A lone tyrosine lies on a strand near the end of our target, the chaperone NapD from Endozoicomonas. Around it, valines, isoleucines and histidines form a sheet surface bordered by charged residues. Our binder is an antibody Fv.

Here is the target: MTQAAEICAISGVVVRALPEQLTDVTRQLEALPGVEVHACDPQGKLVVTVEELPGEKLMVDRLTEINAVAGVLSAALIYAHQE

And here is the starting design: VH: QVQLVQSGAEVKKPGSSVKVSCKASGGSFSEHLIHWVRQAPGQGLEYLGYIIAIVDLINYNEKFKGRVTITADKSTSTAYMELSSLRSEDTAVYYCARGLSDFNGEKTSYWGQGTMVTVSS VL: DVVMTQSPLSLPVTLGQPASISCRSSQSVLTSLGNNRLYWFQQRPGQSPRRLIYKASNRDSGVPDRFSGSGSGTDFTLKISRVEAEDVGVYYCMQSRESPPTFGQGTKLEIK

Here is the predicted structure of the unmutated complex.
């Protein structure tokens, strides 16, 4: 039985990526658990949200995964909102 | 309390440009998406674009084919939307808004009062 | 662009009766997280719009519980369980799943 998710925190993250790889980077980012792409521009900036689920230390792990996506140059926290 | 206060109404001739300001107060500014939306008289809402000032990320609705320019000044907490090569069909109320989507976890939206731009010869 | 189609476009309702507004998107607005990036706005006569519902079914702060949103993927509904005089206005759905965000045509709710 799947337990209903309760989000502990939402963070805004700016991702810088190679502009020519934006489509592939967006697809890969949106495949990561808890990550949604909300904004991007043609120069390779993306803004994503990262949702943390209960019982997991996700923020550091997700930032690591985001940085590991091919075409990602950097990822930095913009804000954090906790319940 | 967060407020968005826009510049006043403008009457413009076809072919000219208009720049509408949107000053935020009562909260943080630069990490929020600021959206621009317009509404022609008696018509629905039409999306123009957004900015998030902390990273200078700007995106435009392609419909406007480079006629729209969105900027922000973090030091004054003010966003700007400029529309060039004005046509009569650009006559509308122009709004800035925060919390159009729930990007920052917003539990409410904030809208400017609207700026009427009238384009007539 | 994702096309958002509302029905009806005009909705006369008797005070105290329910109202229902449909919104259909030309492609799914559901994310891999199970979030529908679908929003409902109300614009009272002479006022700026305000958001009522975010992520298809969550009421904004201060929105009366007679308003509810439902649906997923491409088909969404805004319901008002008992229409009050203050509910007169135009209602818009909006998607933010794909750039640019796009609005429905609006549904004008009037008291008959």
């Amino acid at each position: 039985m799947t337990q209903a998710a309760e989000i502990c925190a939402i963070s805004g993250v700016v991702v810088r990526a190679l502009p020519e790889q934006l489509t592939d980077v967006t697809r890969q980012l949106e495949a990561l658990p808890g990550v949604e792409v909300h904004a991007c521009d043609p120069q390779g900036k993306l803004v994503v949200t990262v949702e943390e689920l209960p019982g997991e230390k996700l923020m550091v792990d997700r930032l690591t995964e985001i940085n590991a996506v091919a075409g990602v140059l950097s990822a930095a926290l913009i804000y954090a909102h906790q319940e | 309390q967060v407020q968005l206060v826009q510049s006043g109404a403008e009457v413009k001739k076809p072919g000219s440009s208009v720049k509408v300001s949107c000053k935020a107060s009562g909260g943080s500014f630069s990490e929020h998406l600021i959206h621009w939306v317009r509404q022609a008289p008696g018509q629905g809402l039409e999306y123009l674009g957004y900015i998030i000032a902390i990273v200078d990320l700007i995106n435009y609705n392609e419909k406007f084919k480079g006629r729209v320019t969105i900027t922000a000044d973090k030091s004054t907490s003010t966003a700007y939307m400029e529309l060039s090569s004005l046509r009569s069909e650009d006559t509308a109320v122009y709004y800035c808004a925060r919390g159009l989507s729930d990007f920052n976890g917003e539990k409410t939206s904030y809208w400017g009062q609207g700026t009427m731009v009238t384009v007539s010869s | 662009d994702v096309v958002m189609t509302q029905s009806p476009l005009s909705l006369p309702v008797t005070l105290g009766q329910p109202a229902s507004i449909s919104c259909r998107s030309s492609q799914s607005v559901l994310t891999s997280l199970g979030n529908n990036r679908l929003y409902w706005f109300q614009q009272r006569p002479g006022q700026s719009p305000r958001r009522l519902i975010y992520k298809a079914s969550n009421r904004d702060s201060g929105v009366p519980d007679r308003f509810s949103g439902s649906g997923s993927g491409t088909d969404f509904t805004l319901k008002i369980s008992r229409v009050e005089a203050e509910d007169v206005g135009v209602y818009y759905c909006m998607q933010s799943r794909e750039s640019p965000p796009t609005f429905g045509q609006g549904t004008k709710l009037e008291i008959k």

Every structure and outcome you will meet is computed, with no assay behind it. Antibody residues carry HC or LC, for heavy or light chain, and are numbered sequentially along each chain. Unprefixed residues belong to the target.

At the start, HC Leu57 in CDR-H2 rests against Ala39, Cys40, Asp41, Lys45 and Leu46, while HC Tyr50 and HC Asn59 hydrogen-bond to the Cys40 backbone. In CDR-H3, HC Phe103 lies among His38, Val47, Thr49 and our tyrosine, Tyr79. The light chain makes mostly polar contacts around Glu30 and Glu36.

We begin with HC Glu31→Phe/Val55→Gln, which sharply reduces predicted affinity. HC Glu31 only grazes Ile78, whereas HC Val55 sits against Val14 and bonds to Lys45 through its backbone. The variant cannot be placed reliably on the target. A polar glutamine may suit Val14 poorly, but either mutation could be responsible.

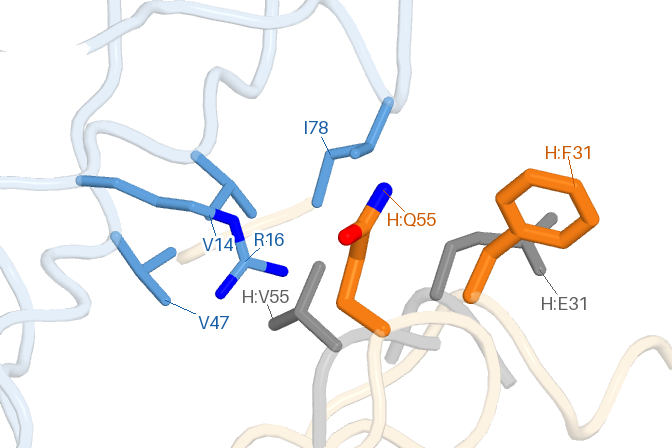
HC Glu31→Phe/Val55→Gln near Val14, Arg16, Val47 and Ile78, with old side chains gray, new ones orange and target residues blue. In every panel, a dashed line is a polar contact in that particular model; only those that persist from model to model count as bonds in the text.

Swapped into the current lead, still our starting design, HC Val55→Glu/Phe103→Trp impairs modelled binding. No dependable structure emerges, so we can only infer why: glutamate brings a charge toward hydrophobic Val14, and tryptophan may be too large for the space between His38, Val47, Thr49 and Tyr79.

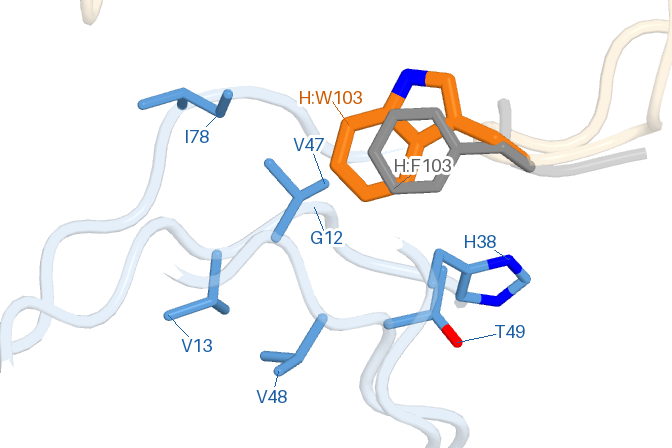
HC Phe103→Trp with His38, Val47, Thr49 and Ile78.

Relative to the current lead, HC Leu57→Gln/LC Arg97→Asn greatly weakens the predicted association. The leucine provides broad nonpolar packing around Ala39 and Leu46, and the arginine forms a salt bridge with Glu30. Neutral amides are unlikely to do either job, though the variant's position is too uncertain to tell.

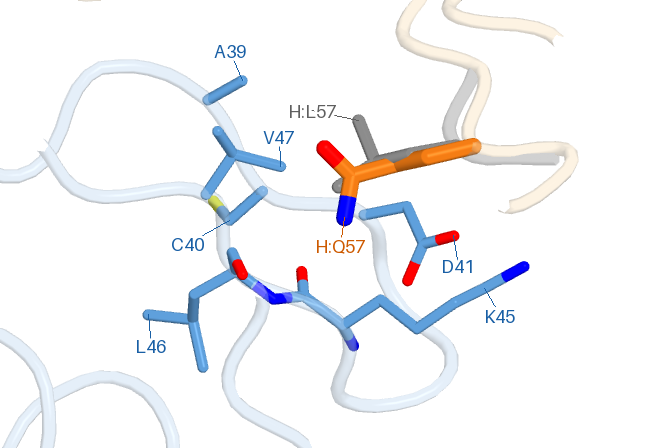
HC Leu57→Gln overlaid on the earlier design's pose, among Ala39, Cys40, Asp41, Lys45, Leu46 and Val47.

What HC Leu33→Phe/LC Arg97→Asn does to computed binding is essentially nothing, so we keep the current lead. Phenylalanine reaches Ala39 and Val47, where leucine only brushes Ala39. Meanwhile the Glu30 salt bridge disappears, as does the bond from HC Tyr50 to Cys40. Gains and losses may cancel. Still, the arginine is dispensable here, which points to HC Leu57→Gln as the likelier problem in the previous variant.

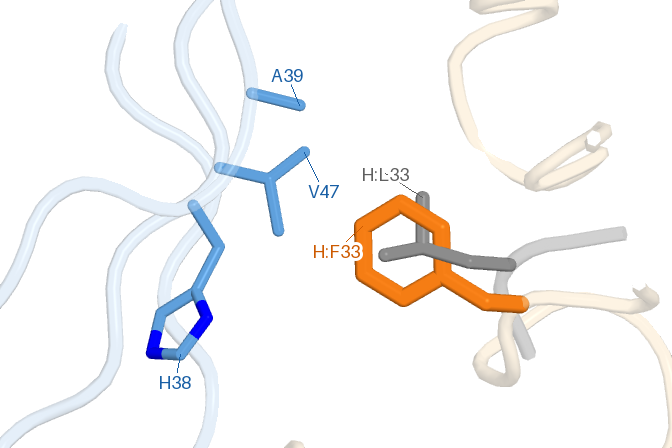
HC Leu33→Phe beside His38, Ala39 and Val47.

Predicted affinity after HC Asp56→Trp/LC Ser32→Arg is reduced. In the current lead, the aspartate's backbone bonds to Lys45, and the serine bonds to the Glu30 backbone. Much larger side chains might crowd these close approaches, but we have no trustworthy arrangement to check.

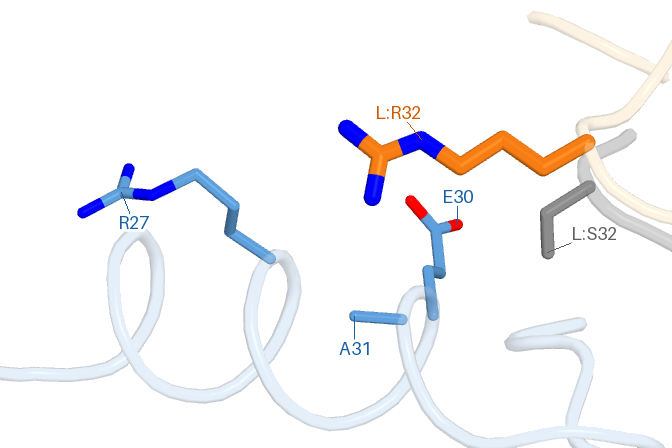
LC Ser32→Arg near Arg27, Glu30 and Ala31.

Modelled binding under HC Gly105→Pro is greatly improved, and this variant becomes the current lead. Glycine hardly reaches Tyr79, while the proline ring lies against both Tyr79 and His81. Other contacts shift too: HC Ile52 meets Val47, and HC Ile54 leaves Ile78. This mutation stands alone, so it earns the credit, plausibly by giving the target's aromatic rings a surface to rest on.

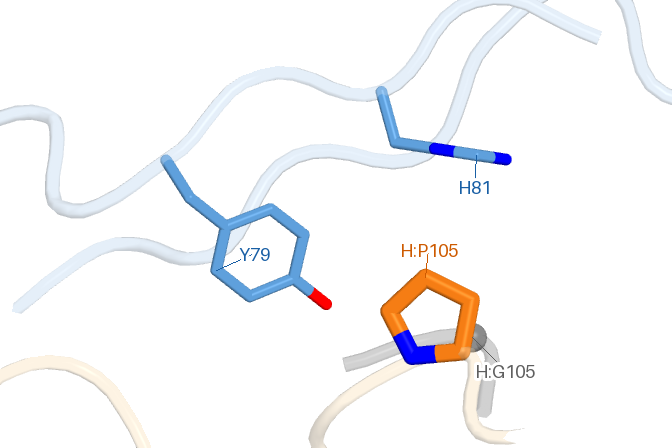
HC Gly105→Pro with Tyr79 and His81.

The HC Leu57→Asn/Asn104→Val pair strongly reduces predicted affinity. Valine makes closer contact with Tyr79 than the asparagine it replaces. At HC 57, however, leucine's broad packing shrinks to Asp41, alongside a new hydrogen bond to the Lys45 backbone. That bond seems a poor trade for the nonpolar coverage.

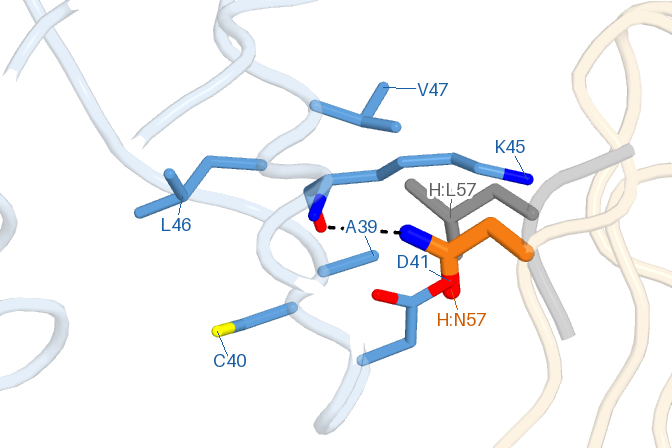
HC Leu57→Asn among Ala39, Cys40, Asp41, Lys45, Leu46 and Val47.

Introduced into the current lead, HC Ile54→Leu/Asn104→Pro boosts computed binding, and both mutations carry forward. Glancing contacts become real packing, with leucine on Ile78 and proline on Tyr79. HC Phe103 also reaches Ile78, although it gives up its backbone bond to Tyr79. Better coverage of this strand probably explains the gain, but we cannot divide the credit.

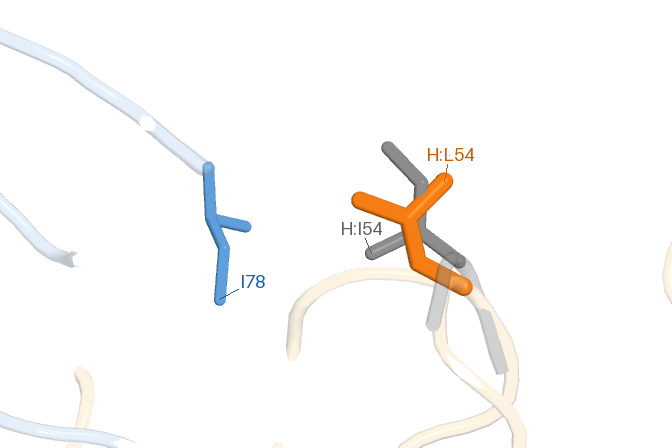
HC Ile54→Leu beside Ile78.

Compared with this new lead, HC Ser101→Thr/Pro105→Gly greatly weakens the modelled association. Neither serine nor threonine at HC 101 holds a lasting contact. Glycine at HC 105 loses the packing that proline now makes with Ile10 and Tyr79, and HC Phe103 slips off Ile78 and Tyr79. Given the earlier single mutation, the glycine is the likely cause.

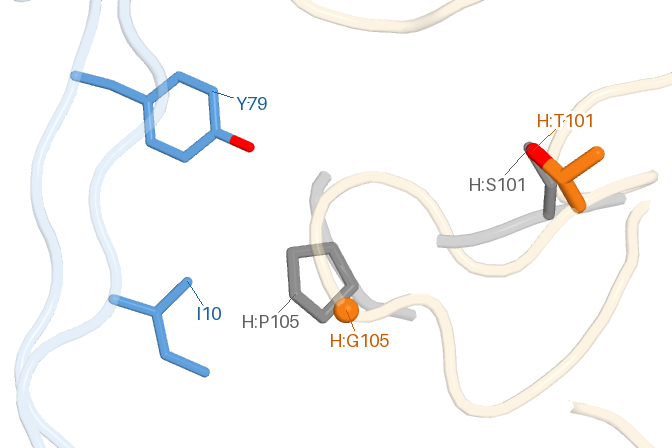
HC Ser101→Thr/Pro105→Gly with Ile10 and Tyr79.

What HC Tyr50→Val/Asp102→His does to predicted binding is reduce it. Histidine bonds to Glu36 and leans on His38, where aspartate only skims the target. But valine loses the tyrosine's contact with Ala39 and its bond to Cys40, and HC Phe103 sheds some packing. The new contacts apparently fail to cover those losses.

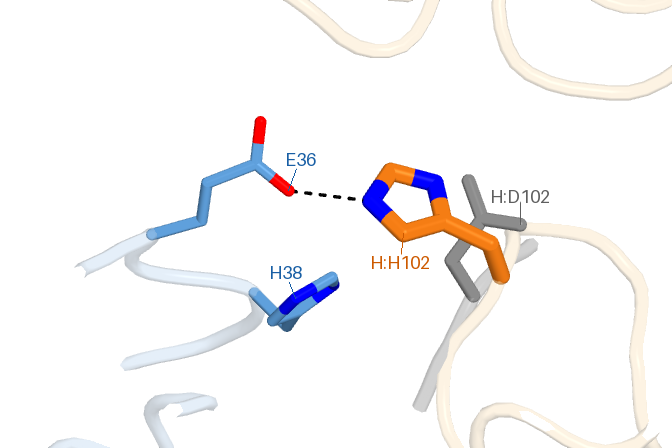
HC Asp102→His beside Glu36 and His38.

Expected affinity after HC Leu57→Phe/LC Arg37→Asn is lower. Phenylalanine keeps most of leucine's neighbours but loses Leu46, and asparagine trades arginine's bond to the Val37 backbone for one to Glu36. Notice that HC Tyr50 and HC Asn59 both lose their bonds to Cys40. Perhaps the bulkier ring displaces them, though the light-chain mutation may contribute.

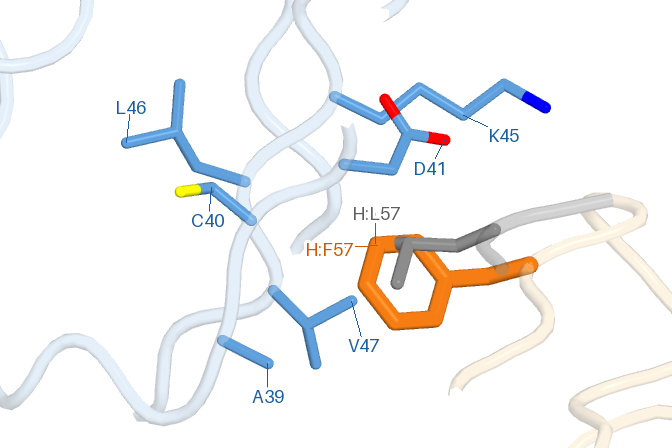
HC Leu57→Phe among Ala39, Cys40, Asp41, Lys45, Leu46 and Val47.

Computed binding under HC Leu57→His/LC Arg37→Leu is severely impaired, and no reliable placement is found. On chemical grounds, a polar ring is an awkward substitute for leucine against Ala39, Leu46 and Val47, while a leucine side chain at LC 37 cannot hydrogen-bond to Val37.

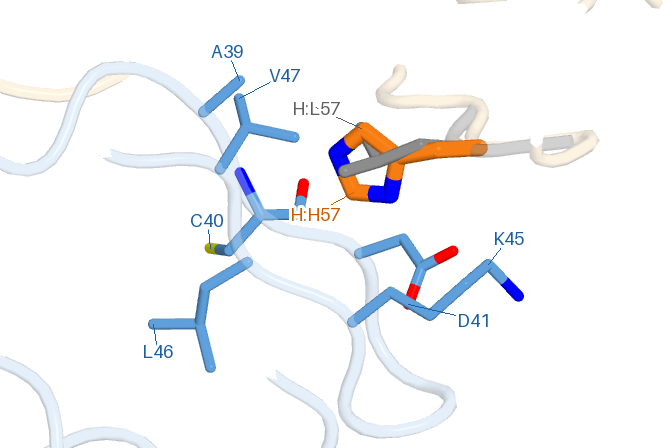
HC Leu57→His overlaid on the earlier design's pose, among Ala39, Cys40, Asp41, Lys45, Leu46 and Val47.

The HC Pro105→Gln/LC Pro100→Ile pair enhances predicted affinity and becomes the current lead. Glutamine preserves proline's packing against Ile10 and Tyr79 and adds a hydrogen bond to the tyrosine, although HC Phe103 loses some contacts. So HC 105 seems to need a side chain that reaches this patch, more than proline's rigidity. LC 100 makes no persistent target contact before or after, but an indirect contribution remains possible.

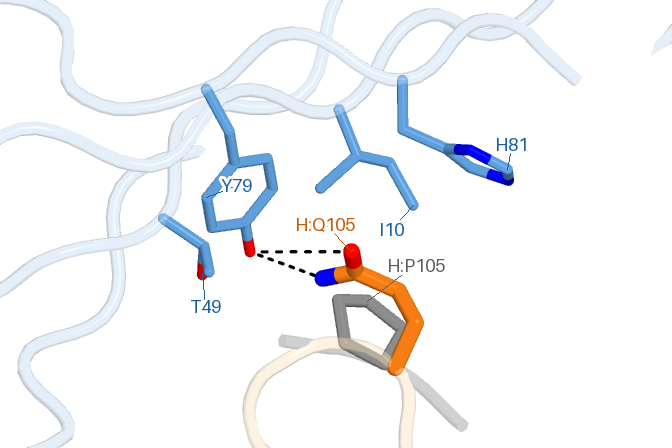
HC Pro105→Gln with Ile10, Thr49, Tyr79 and His81.

Swapped into the current lead, HC Leu54→Ile/Gln105→Gly impairs modelled binding. Both positions return to their starting residues, and both disengage: isoleucine from Ile78, glycine from Ile10 and Tyr79. This fits our reading of HC 105, although the two effects are mixed.

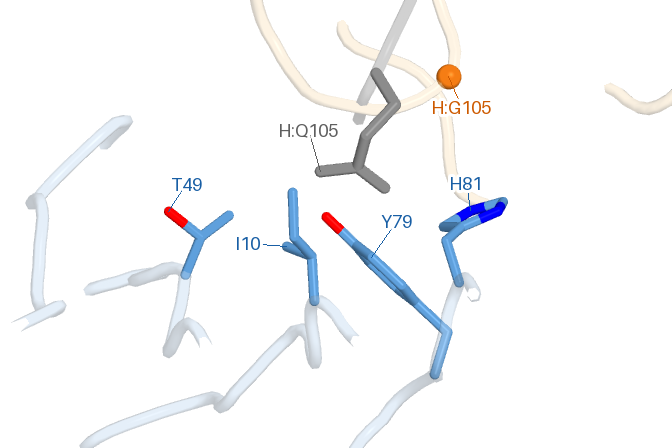
HC Gln105→Gly with Ile10, Thr49, Tyr79 and His81.

Relative to the current lead, HC Leu54→Ile/LC Arg37→Ser weakens the predicted association. This time isoleucine stays against Ile78. Serine, however, loses arginine's hydrogen bonds to His38 and the Val37 backbone, and HC Gln105 lets go of Tyr79. Serine is probably too short to reach that strand, though the local contacts do not explain the change at Tyr79.

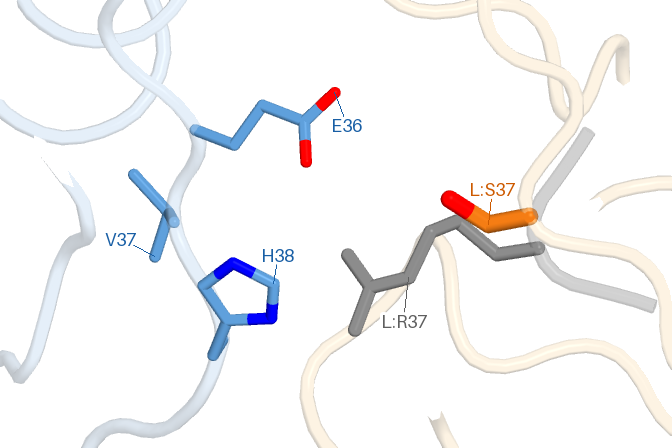
LC Arg37→Ser near Glu36, Val37 and His38.

Our best design therefore carries HC Ile54→Leu/Asn104→Pro/Gly105→Gln and LC Pro100→Ile. It is predicted to bind far better than the start, and its interface is modelled with confidence.

Here is its sequence: VH: QVQLVQSGAEVKKPGSSVKVSCKASGGSFSEHLIHWVRQAPGQGLEYLGYIIALVDLINYNEKFKGRVTITADKSTSTAYMELSSLRSEDTAVYYCARGLSDFPQEKTSYWGQGTMVTVSS VL: DVVMTQSPLSLPVTLGQPASISCRSSQSVLTSLGNNRLYWFQQRPGQSPRRLIYKASNRDSGVPDRFSGSGSGTDFTLKISRVEAEDVGVYYCMQSRESIPTFGQGTKLEIK

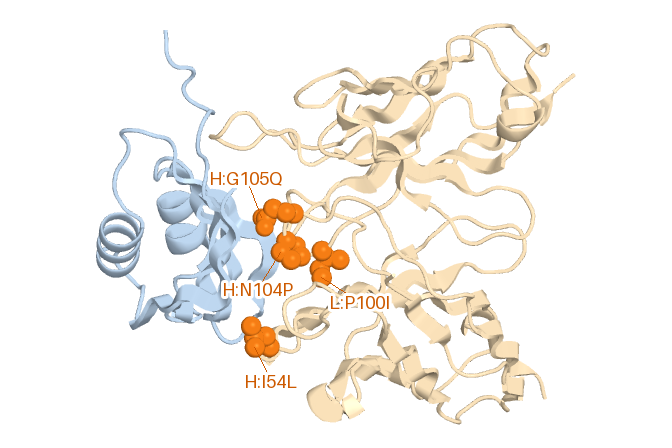
The whole final complex, with the target pale blue, the binder pale orange and side chains that differ from the start as orange spheres.

So what does this target want? Most clearly, the predictions favor covering Tyr79 and its neighbours. HC 105 needs a side chain that packs there, either proline or a glutamine that can also hydrogen-bond. HC Pro104 on Tyr79 and HC Leu54 on Ile78 are favored as a pair, with HC Phe103 retained against the sheet.

Around Ala39 and Leu46, the predictions favor a medium-sized aliphatic residue, HC Leu57, with HC Tyr50 and HC Asn59 bonding to the Cys40 backbone and nonpolar HC Val55 against Val14. On the light chain, they favor a long hydrogen-bond donor, LC Arg37, toward Val37 and His38, while the Glu30 salt bridge appears negotiable.

Above all, they argue against glycine at HC 105. They also disfavor polar or aromatic replacements at HC 57, polar residues at HC 55, shorter side chains at HC 50 and LC 37, and added bulk at HC 56, HC 103 and LC 32. Those further warnings come from paired mutations, so we should hold each of them more loosely.